Reading a Binder Interface on a Phospholipase A2-like Protein

The surface in question is a mostly greasy one. One long helix of the target lines it with large aromatic and aliphatic side chains, broken by an acidic residue. Beside that helix lie a short strand and several loops, which add more hydrophobic groups and some polar ones. The target is phospholipase A2-like isoform X1 from the ladybird Harmonia axyridis. The binder is a 76-residue miniprotein whose first helix and first strand do most of the covering. No laboratory has tested any of this: every structure and every outcome below is a computer prediction.

Target sequence: MCSPMHYMYALNFLMACHNTSNDFFTITSPVGSFQRIQWIYPGTKWCGTGDIADNYNDLGKLWKTDSCCRTHDQCPFIINGGETKYNLSNTSFHTKLHCSCDDEFYYCLKDVGSVESDFIGYMYFNLIGTQCFKKDHPIKKCLIFEHSLFTSKCVLYHQDRTKPKVYQFFDVSYF

Starting binder sequence: DDEELRREMLRIILPVLLFLRWYYERHGRLPSEPIPLYFRFKDEGGRVFEKVLSFRVKSEEELDRMMREVEEMLRQ

Co-folded model of the target and the binder:
């Protein structure tokens, strides 16, 4: 059976430089692992595993797409990989953002509608398959799953509206 | 090790091919512009490998063939 884990492992390693802002991908041995990698989409300053911008106003020549990434990178509500915040533990390598930031990113990229914005959106939402967090009524179960080659995501939740809202993770939408 | 580096590059290339398939399914065509891809690796001896590749796949048939070849090589 062809394992989707190989694809997601390579992409996750490429797309997510989480615990340190390292500039290099290091391959030490077959057992040693895929080390930290920095990836920035050419023509942008903000679209990737960090930024190479000199300051907030510094955008690449693909400025429409890049401004979407900049706004997303500036999300003030995040949980870094391995961190516990808002009574949630992020056990993944990827930084997880408040759902409002991911929603804004989604529609920003859709509005640009270029090949570049589609590429960034596909990589972030479909291939990485991350989650976002928000305060909402507790999830009882997922009613509808949608499957892709790499991921299975909940697209419709059953939530207990009789209980107070709490921070929890939600799957981000397919792009 | 050159073989390990080659396999890492293939693991990075495959997601781009999958994006192109997704793009084709949505638009009925492949992008007319090449997709740039930036690689940066550092081996155990401290040697830095940097490369920019530009991908353009001209047909769905070529895309399907390339995906199968890359997937097969990664299974080895």
């Amino acid at each position: 059976m062809c394992s989707p884990m190989h694809y997601m492992y390579a992409l996750n390693f490429l797309m997510a430089c989480h615990n340190t802002s390292n500039d290099f991908f290091t391959i030490t041995s077959p057992v040693g692992s895929f080390q930290r990698i920095q990836w920035i989409y050419p023509g942008t300053k903000w679209c990737g595993t960090g930024d190479i911008a000199d300051n907030y106003n510094d955008l690449g020549k693909l400025w429409k797409t890049d401004s979407c990434c900049r706004t997303h990178d500036q999300c003030p509500f995040i949980i870094n990989g391995g961190e516990t915040k808002y009574n949630l533990s992020n056990t993944s390598f990827h930084t997880k953002l408040h759902c409002s930031c991911d929603d804004e990113f989604y529609y920003c990229l859709k509005d640009v509608g270029s090949v570049e914005s589609d590429f960034i959106g596909y990589m972030y939402f479909n291939l990485i398959g991350t989650q976002c967090f928000k305060k909402d009524h507790p999830i009882k179960k997922c009613l509808i799953f949608e499957h892709s080659l790499f991921t299975s995501k909940c697209v419709l939740y059953h939530q207990d509206r009789t209980k107070p809202k709490v921070y929890q993770f939600f799957d981000v939408s397919y792009f | 090790d050159d073989e390990e580096l080659r396999r890492e590059m293939l693991r990075i290339i495959l997601p781009v091919l999958l994006f192109l398939r997704w793009y084709y399914e949505r638009h009925g065509r492949l992008p007319s512009e090449p997709i740039p891809l930036y690689f940066r690796f550092k081996d155990e001896g401290g040697r830095v490998f940097e490369k920019v590749l530009s991908f353009r796949v001209k047909s769905e048939e070529e895309l399907d063939r390339m995906m199968r070849e890359v997937e097969e090589m990664l299974r080895q």

In the starting model, binder F19 and W22 on helix 1 sit against target D118 and Y122, with F19 also on F119. Binder L18 meets L149 and F150, and P36 on strand 1 lies against Y41 and P42. Each round tests replacements on the template, meaning the best design so far.

1. What happens when two hydrophobic residues of helix 1 become polar, L5Q + F19T? Result: predicted binding is far weaker, and the template stays as it is. In the template, F19 packs against target D118, F119 and Y122, while L5 has no steady partner. With both replacements, the model can no longer place the binder with confidence. A likely reason is that small, polar threonine cannot fill in for a large aromatic ring, though L5Q changes at the same time.

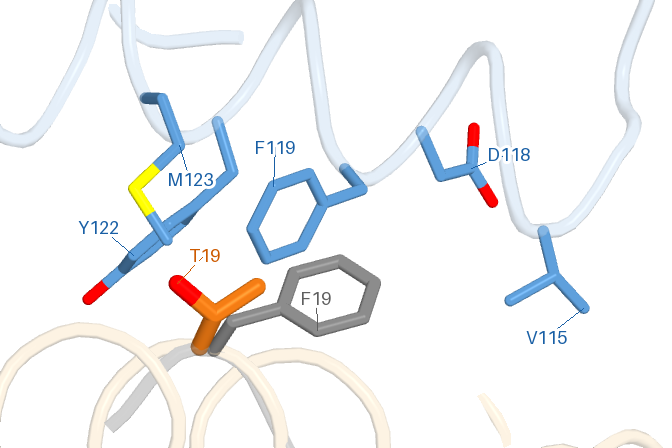
Close-up of F19T near target V115, D118, F119, Y122 and M123, with the old side chain in gray, the new one in orange and the target's residues in blue. Dashes in these pictures mark polar contacts in a single prediction; the discussion ignores those that don't recur across predictions.

2. How does the template respond to E8R + L14A on helix 1, joined by E44P in a loop? Result: the modelled interaction is about as strong as before, so the template is unchanged. E8 rests on target F25, and R8 instead forms a salt bridge with D23 as the pose shifts. L14 and A14 both lack a steady contact, and E44 gives up only a slight touch on I27. Perhaps the new charge pairing offsets the lost packing.

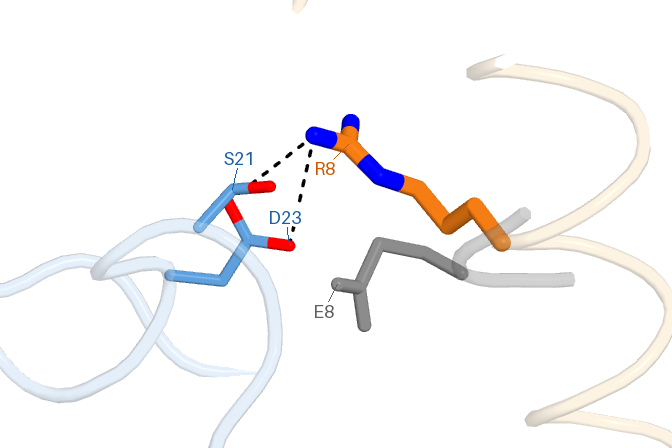
Close-up of E8R near target S21 and D23.

3. Can helix 1 take I12R + L18V + H27K together? Result: this combination is computed to be unfavorable, and the template holds. I12 packs on target L14, but R12 finds no steady partner. L18 covers L149 and F150, whereas the shorter V18 reaches only F150. H27 has a hydrogen bond to D118, which K27 replaces with a salt bridge. The binder also settles in a different pose. Lost hydrophobic contact may outweigh the new charge pair, but the three replacements are not separated.

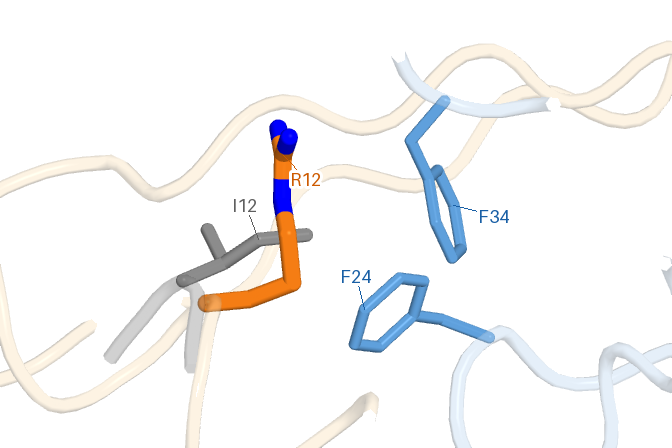
Close-up of I12R near target F24 and F34.

4. What do V16I + L18P do, one adding bulk to helix 1 and the other putting a proline in it? Result: predicted binding is weaker, and the template carries on. V16 packs on target F119, a contact that I16 loses. P18 still meets L149 and F150 and even adds Y122, so its contacts do not account for the drop. The extra size of isoleucine may fit poorly beside F119, but either replacement could be responsible.

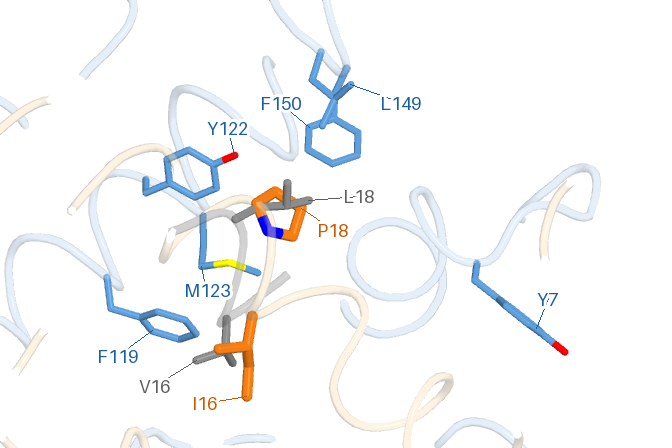
Close-up of L18P and V16I near target Y7, F119, Y122, M123, L149 and F150.

5. What follows from H27K at the end of helix 1, Y38L on strand 1 and M66R on helix 2? Result: the modelled interaction gets stronger, and this triple variant becomes the template. H27 has a hydrogen bond to target D118, while K27 only grazes it. Y38 brushes Q38, W39 and I40; L38 packs firmly on P42 instead. Neither M66 nor R66 has a steady contact. The shifted pose also takes binder R26 away from the like-charged K110. Better hydrophobic packing and less repulsion are plausible reasons, but no single replacement can be credited.

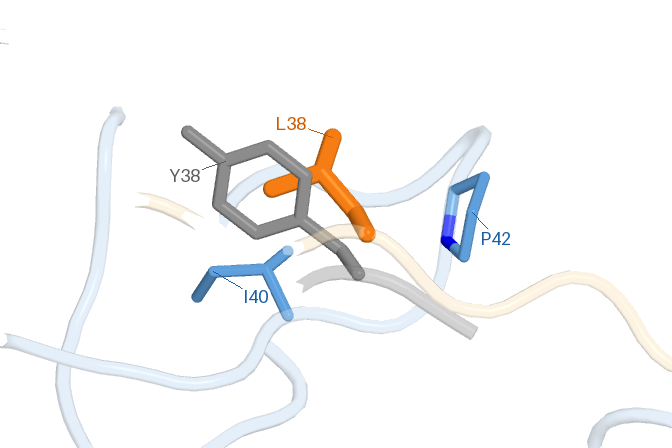
Close-up of Y38L near target I40 and P42.

6. Does helix 1 tolerate two changes of hydrophobic shape, L5I + V16A? Result: predicted binding is weaker, so the template remains. V16 packs on target F119, and the smaller A16 hardly reaches it. Position 5 has no steady contact with either residue. As the pose shifts, binder L18 loses Y122 and L37 loses W39. Alanine is probably too small to cover F119, although L5I was not tested apart from it.

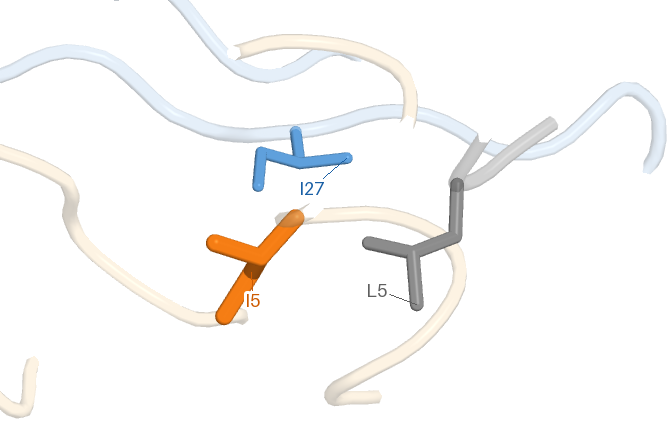
Close-up of L5I near target I27.

7. What if I12F puts an aromatic ring on helix 1 while R40L removes a charge from strand 1? Result: the computed strength is essentially level, and the template is kept. I12 lies on target R36; F12 turns to W39 and M123. R40 and L40 both make backbone hydrogen bonds with I37 and Q38. L40 gives up a further hydrogen bond to Q38 and the packing on I52, but packs on I37. New hydrophobic contacts may balance the lost polar one.

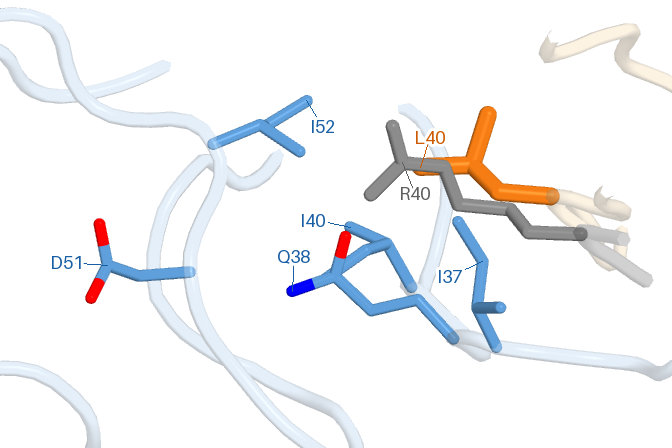
Close-up of R40L near target I37, Q38, I40, D51 and I52.

8. How much do the mild replacements L5I + I12V on helix 1 and F41Y on strand 1 matter? Result: predicted binding barely changes, and the template stays in place. I12 packs on target R36, but V12 has no steady partner here. F41 rests on F34, while Y41 only skims R36 and I37. Position 5 remains without a steady contact, and binder R40 no longer packs on Q38. These losses would suggest a weaker design, so the contacts leave the level result unexplained.

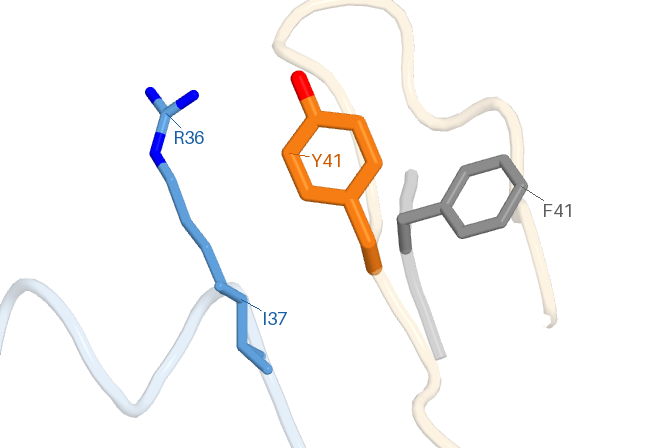
Close-up of F41Y near target R36 and I37.

9. What is the effect of L18V on helix 1 with two arginines, K42R on strand 1 and E44R in the loop? Result: the combination is predicted to be unfavorable, and the template is retained. L18 packs on target Y122 and F150; V18 exchanges Y122 for L149. K42 has a backbone hydrogen bond with Q35 and packs on I37, but R42 makes only light contacts. R44 packs on V31, where E44 just touched S33. The weakened hold at position 42 may contribute, though the round cannot isolate it.

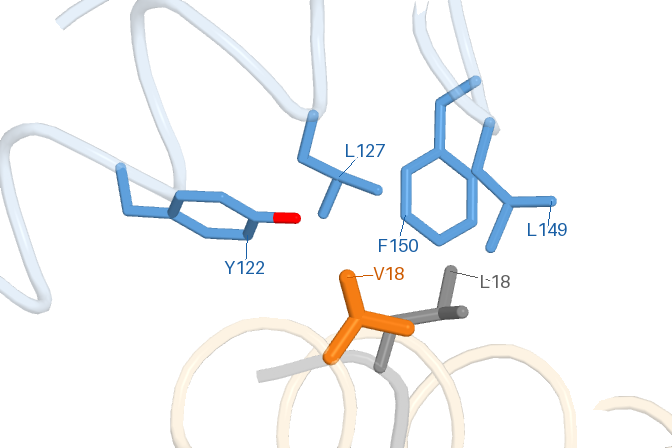
Close-up of L18V near target Y122, L127, L149 and F150.

10. What happens if charge is reversed at R21E and E44R, while E62F adds a ring to helix 2? Result: the modelled interaction gets weaker, leaving the template as it was. R21 lightly touches target L149, and E21 has no steady contact. R44 touches S29 and Q35 in place of S33, again only lightly. Position 62 meets nothing steadily before or after. The pose shift brings binder R26 close to K110, and repulsion between these like charges may be part of the cost.

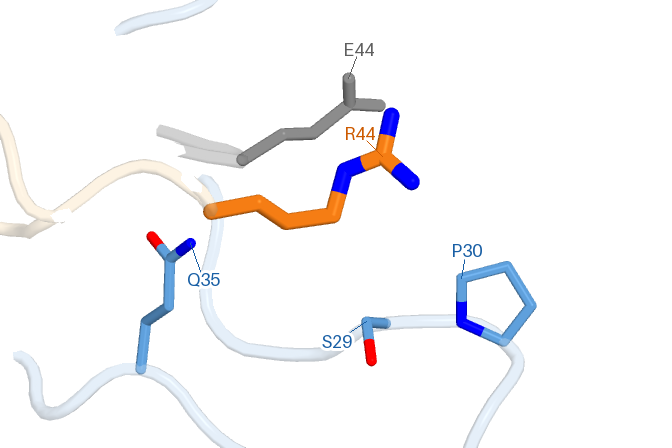
Close-up of E44R near target S29, P30 and Q35.

11. Does charge away from the main contact surface matter, as in K51E on strand 2 with R65E + R66M on helix 2? Result: predicted binding is about equal, and the template does not change. All three original residues lack steady partners, and so do E51 and E65. M66 gains only a light touch on target M15, while a shifted pose lets binder L5 pack on F34. With so little contact at the replaced positions, a small effect is unsurprising.

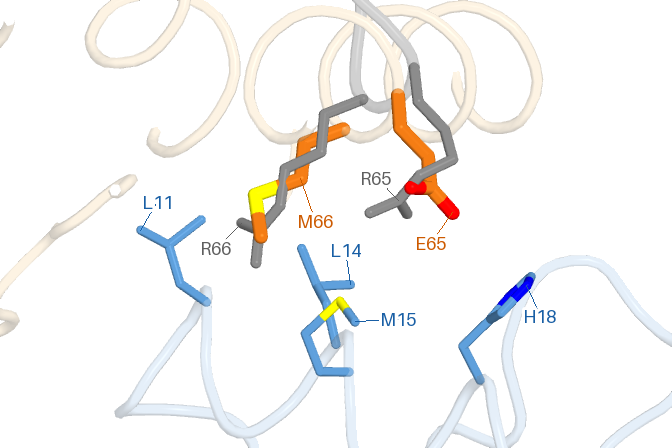
Close-up of R66M and R65E near target L11, L14, M15 and H18.

12. Can leucine stand in for proline on strand 1, in P36L + E69Y? Result: predicted binding is weaker, and the template is carried forward. P36 packs on both target Y41 and P42, but L36 keeps only P42. Position 69, on helix 2, has no steady contact with either residue. Binder L53 gains F25, while E33 comes near the like-charged E116. The lost cover over aromatic Y41 is a reasonable suspect, alongside that repulsion.

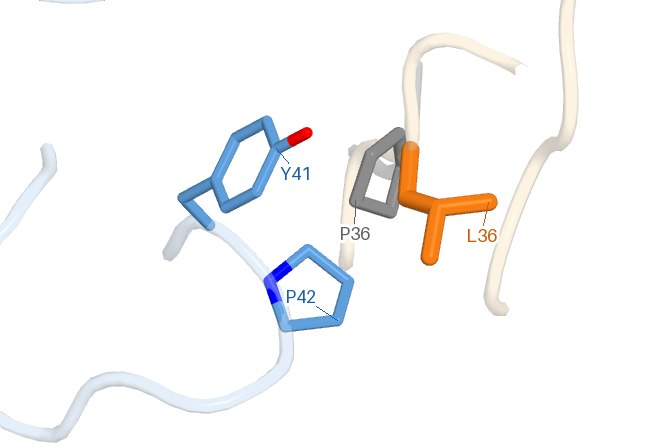
Close-up of P36L near target Y41 and P42.

13. What if L5Q + F19E bring polarity and charge to helix 1 as L38W enlarges strand 1? Result: the design is computed to be far less favorable, so the template stands. F19 packs on target V115, D118, F119 and Y122, and L38 packs on P42. After the replacements, no reliable placement of the binder emerges. A negative charge at position 19 would face the negative D118 and greasy neighbors, a likely problem, but L5Q and L38W are not tested separately.

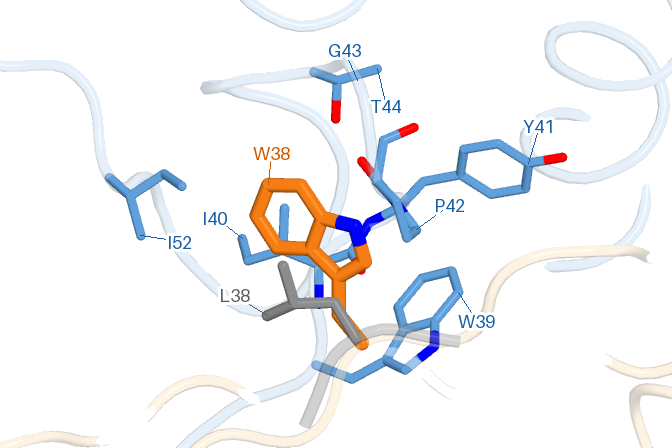
Close-up of L38W near target W39, I40, Y41, P42, G43, T44 and I52.

14. What does trimming helix 1 do, with I12V + P15G? Result: predicted binding is stronger, and this variant becomes the template. I12 packs on target R36, while V12 packs on W39. P15 covers M123 and L127, which G15 touches only lightly. In the shifted pose, binder L5 gains I37 and L37 gains Y41, though L38 loses P42. Less bulk may permit this closer hydrophobic fit elsewhere, but the pair does not reveal which replacement matters.

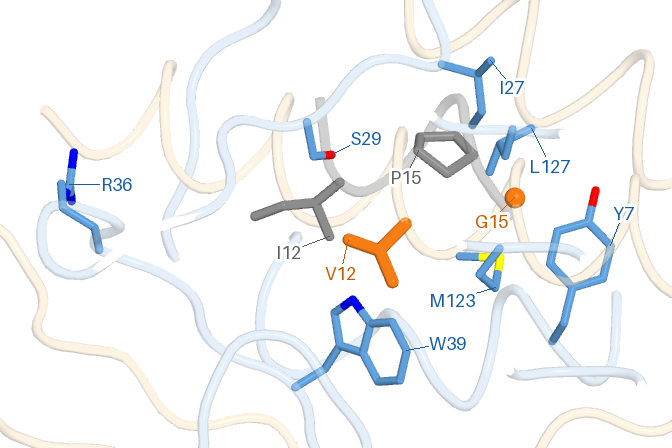
Close-up of P15G and I12V near target Y7, I27, S29, R36, W39, M123 and L127.

15. Can strand 1 accept a polar ring at L37H, with R66Q on helix 2? Result: the modelled interaction is far weaker, and the template is not replaced. L37 packs on target W39, Y41 and F119; H37 keeps W39 and F119 but loses Y41. Q66 only touches H18, and binder F19 loses V115. Histidine's greater polarity probably suits this hydrophobic pocket less well, although R66Q is changed too.

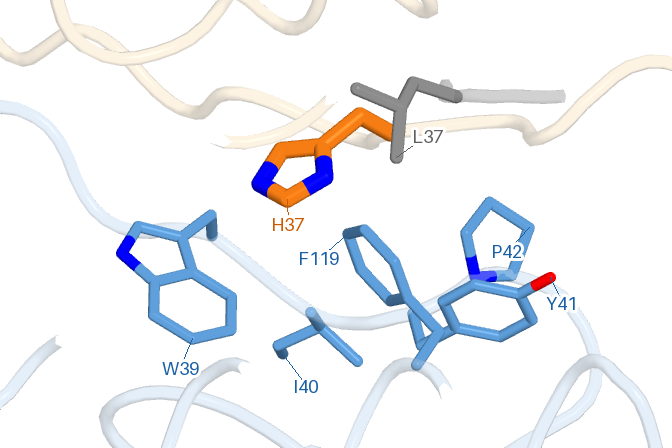
Close-up of L37H near target W39, I40, Y41, P42 and F119.

The best design overall is therefore the one from round 14, which carries I12V, P15G, H27K, Y38L and M66R. Its predicted binding is far stronger than the starting design's, and the model places its interface with confidence.

Final binder sequence: DDEELRREMLRVILGVLLFLRWYYERKGRLPSEPIPLLFRFKDEGGRVFEKVLSFRVKSEEELDRRMREVEEMLRQ

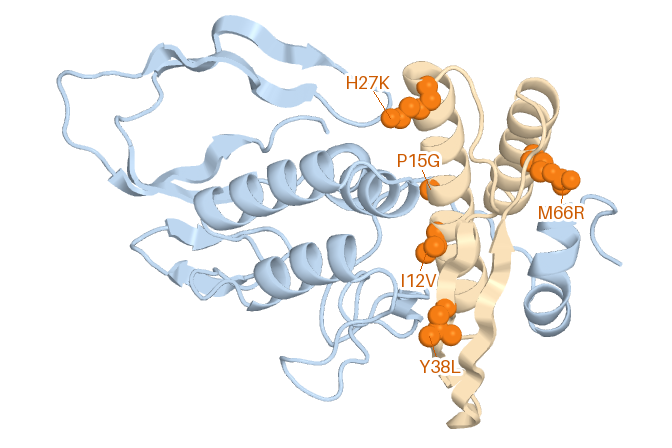
The whole final complex, with the target in pale blue, the binder in pale orange and the side chains that differ from the start as orange spheres.

What does this target want from a binder? The predictions favor a hydrophobic ridge on helix 1. Binder F19 is its center, set among target V115, D118, F119 and Y122, and both rounds that replace it with a polar or charged residue fare far worse. W22 and Y23 add aromatic cover nearby but are never varied. At position 16, valine seems the right size for F119, since the groups with larger isoleucine and smaller alanine both weaken. Leucine looks best at 18, where valine and proline appear only in weaker groups.

Strand 1 favors leucine at 37 and proline at 36, against W39, Y41, P42 and F119. Its backbone pairing with the target strand also deserves protection. Position 12 is more forgiving: phenylalanine and valine are tolerated in some combinations, while arginine appears in a weaker one. Lysine at 27 is compatible with acidic D118, yet it occurs in both a stronger and a weaker group, so it is no guarantee.

The things to avoid are polar or charged residues in the greasy core, and poses that press R26 toward K110. Arginine at 44 also merits caution, as both groups containing it weaken. Because most replacements came in groups, these are leads to test one at a time.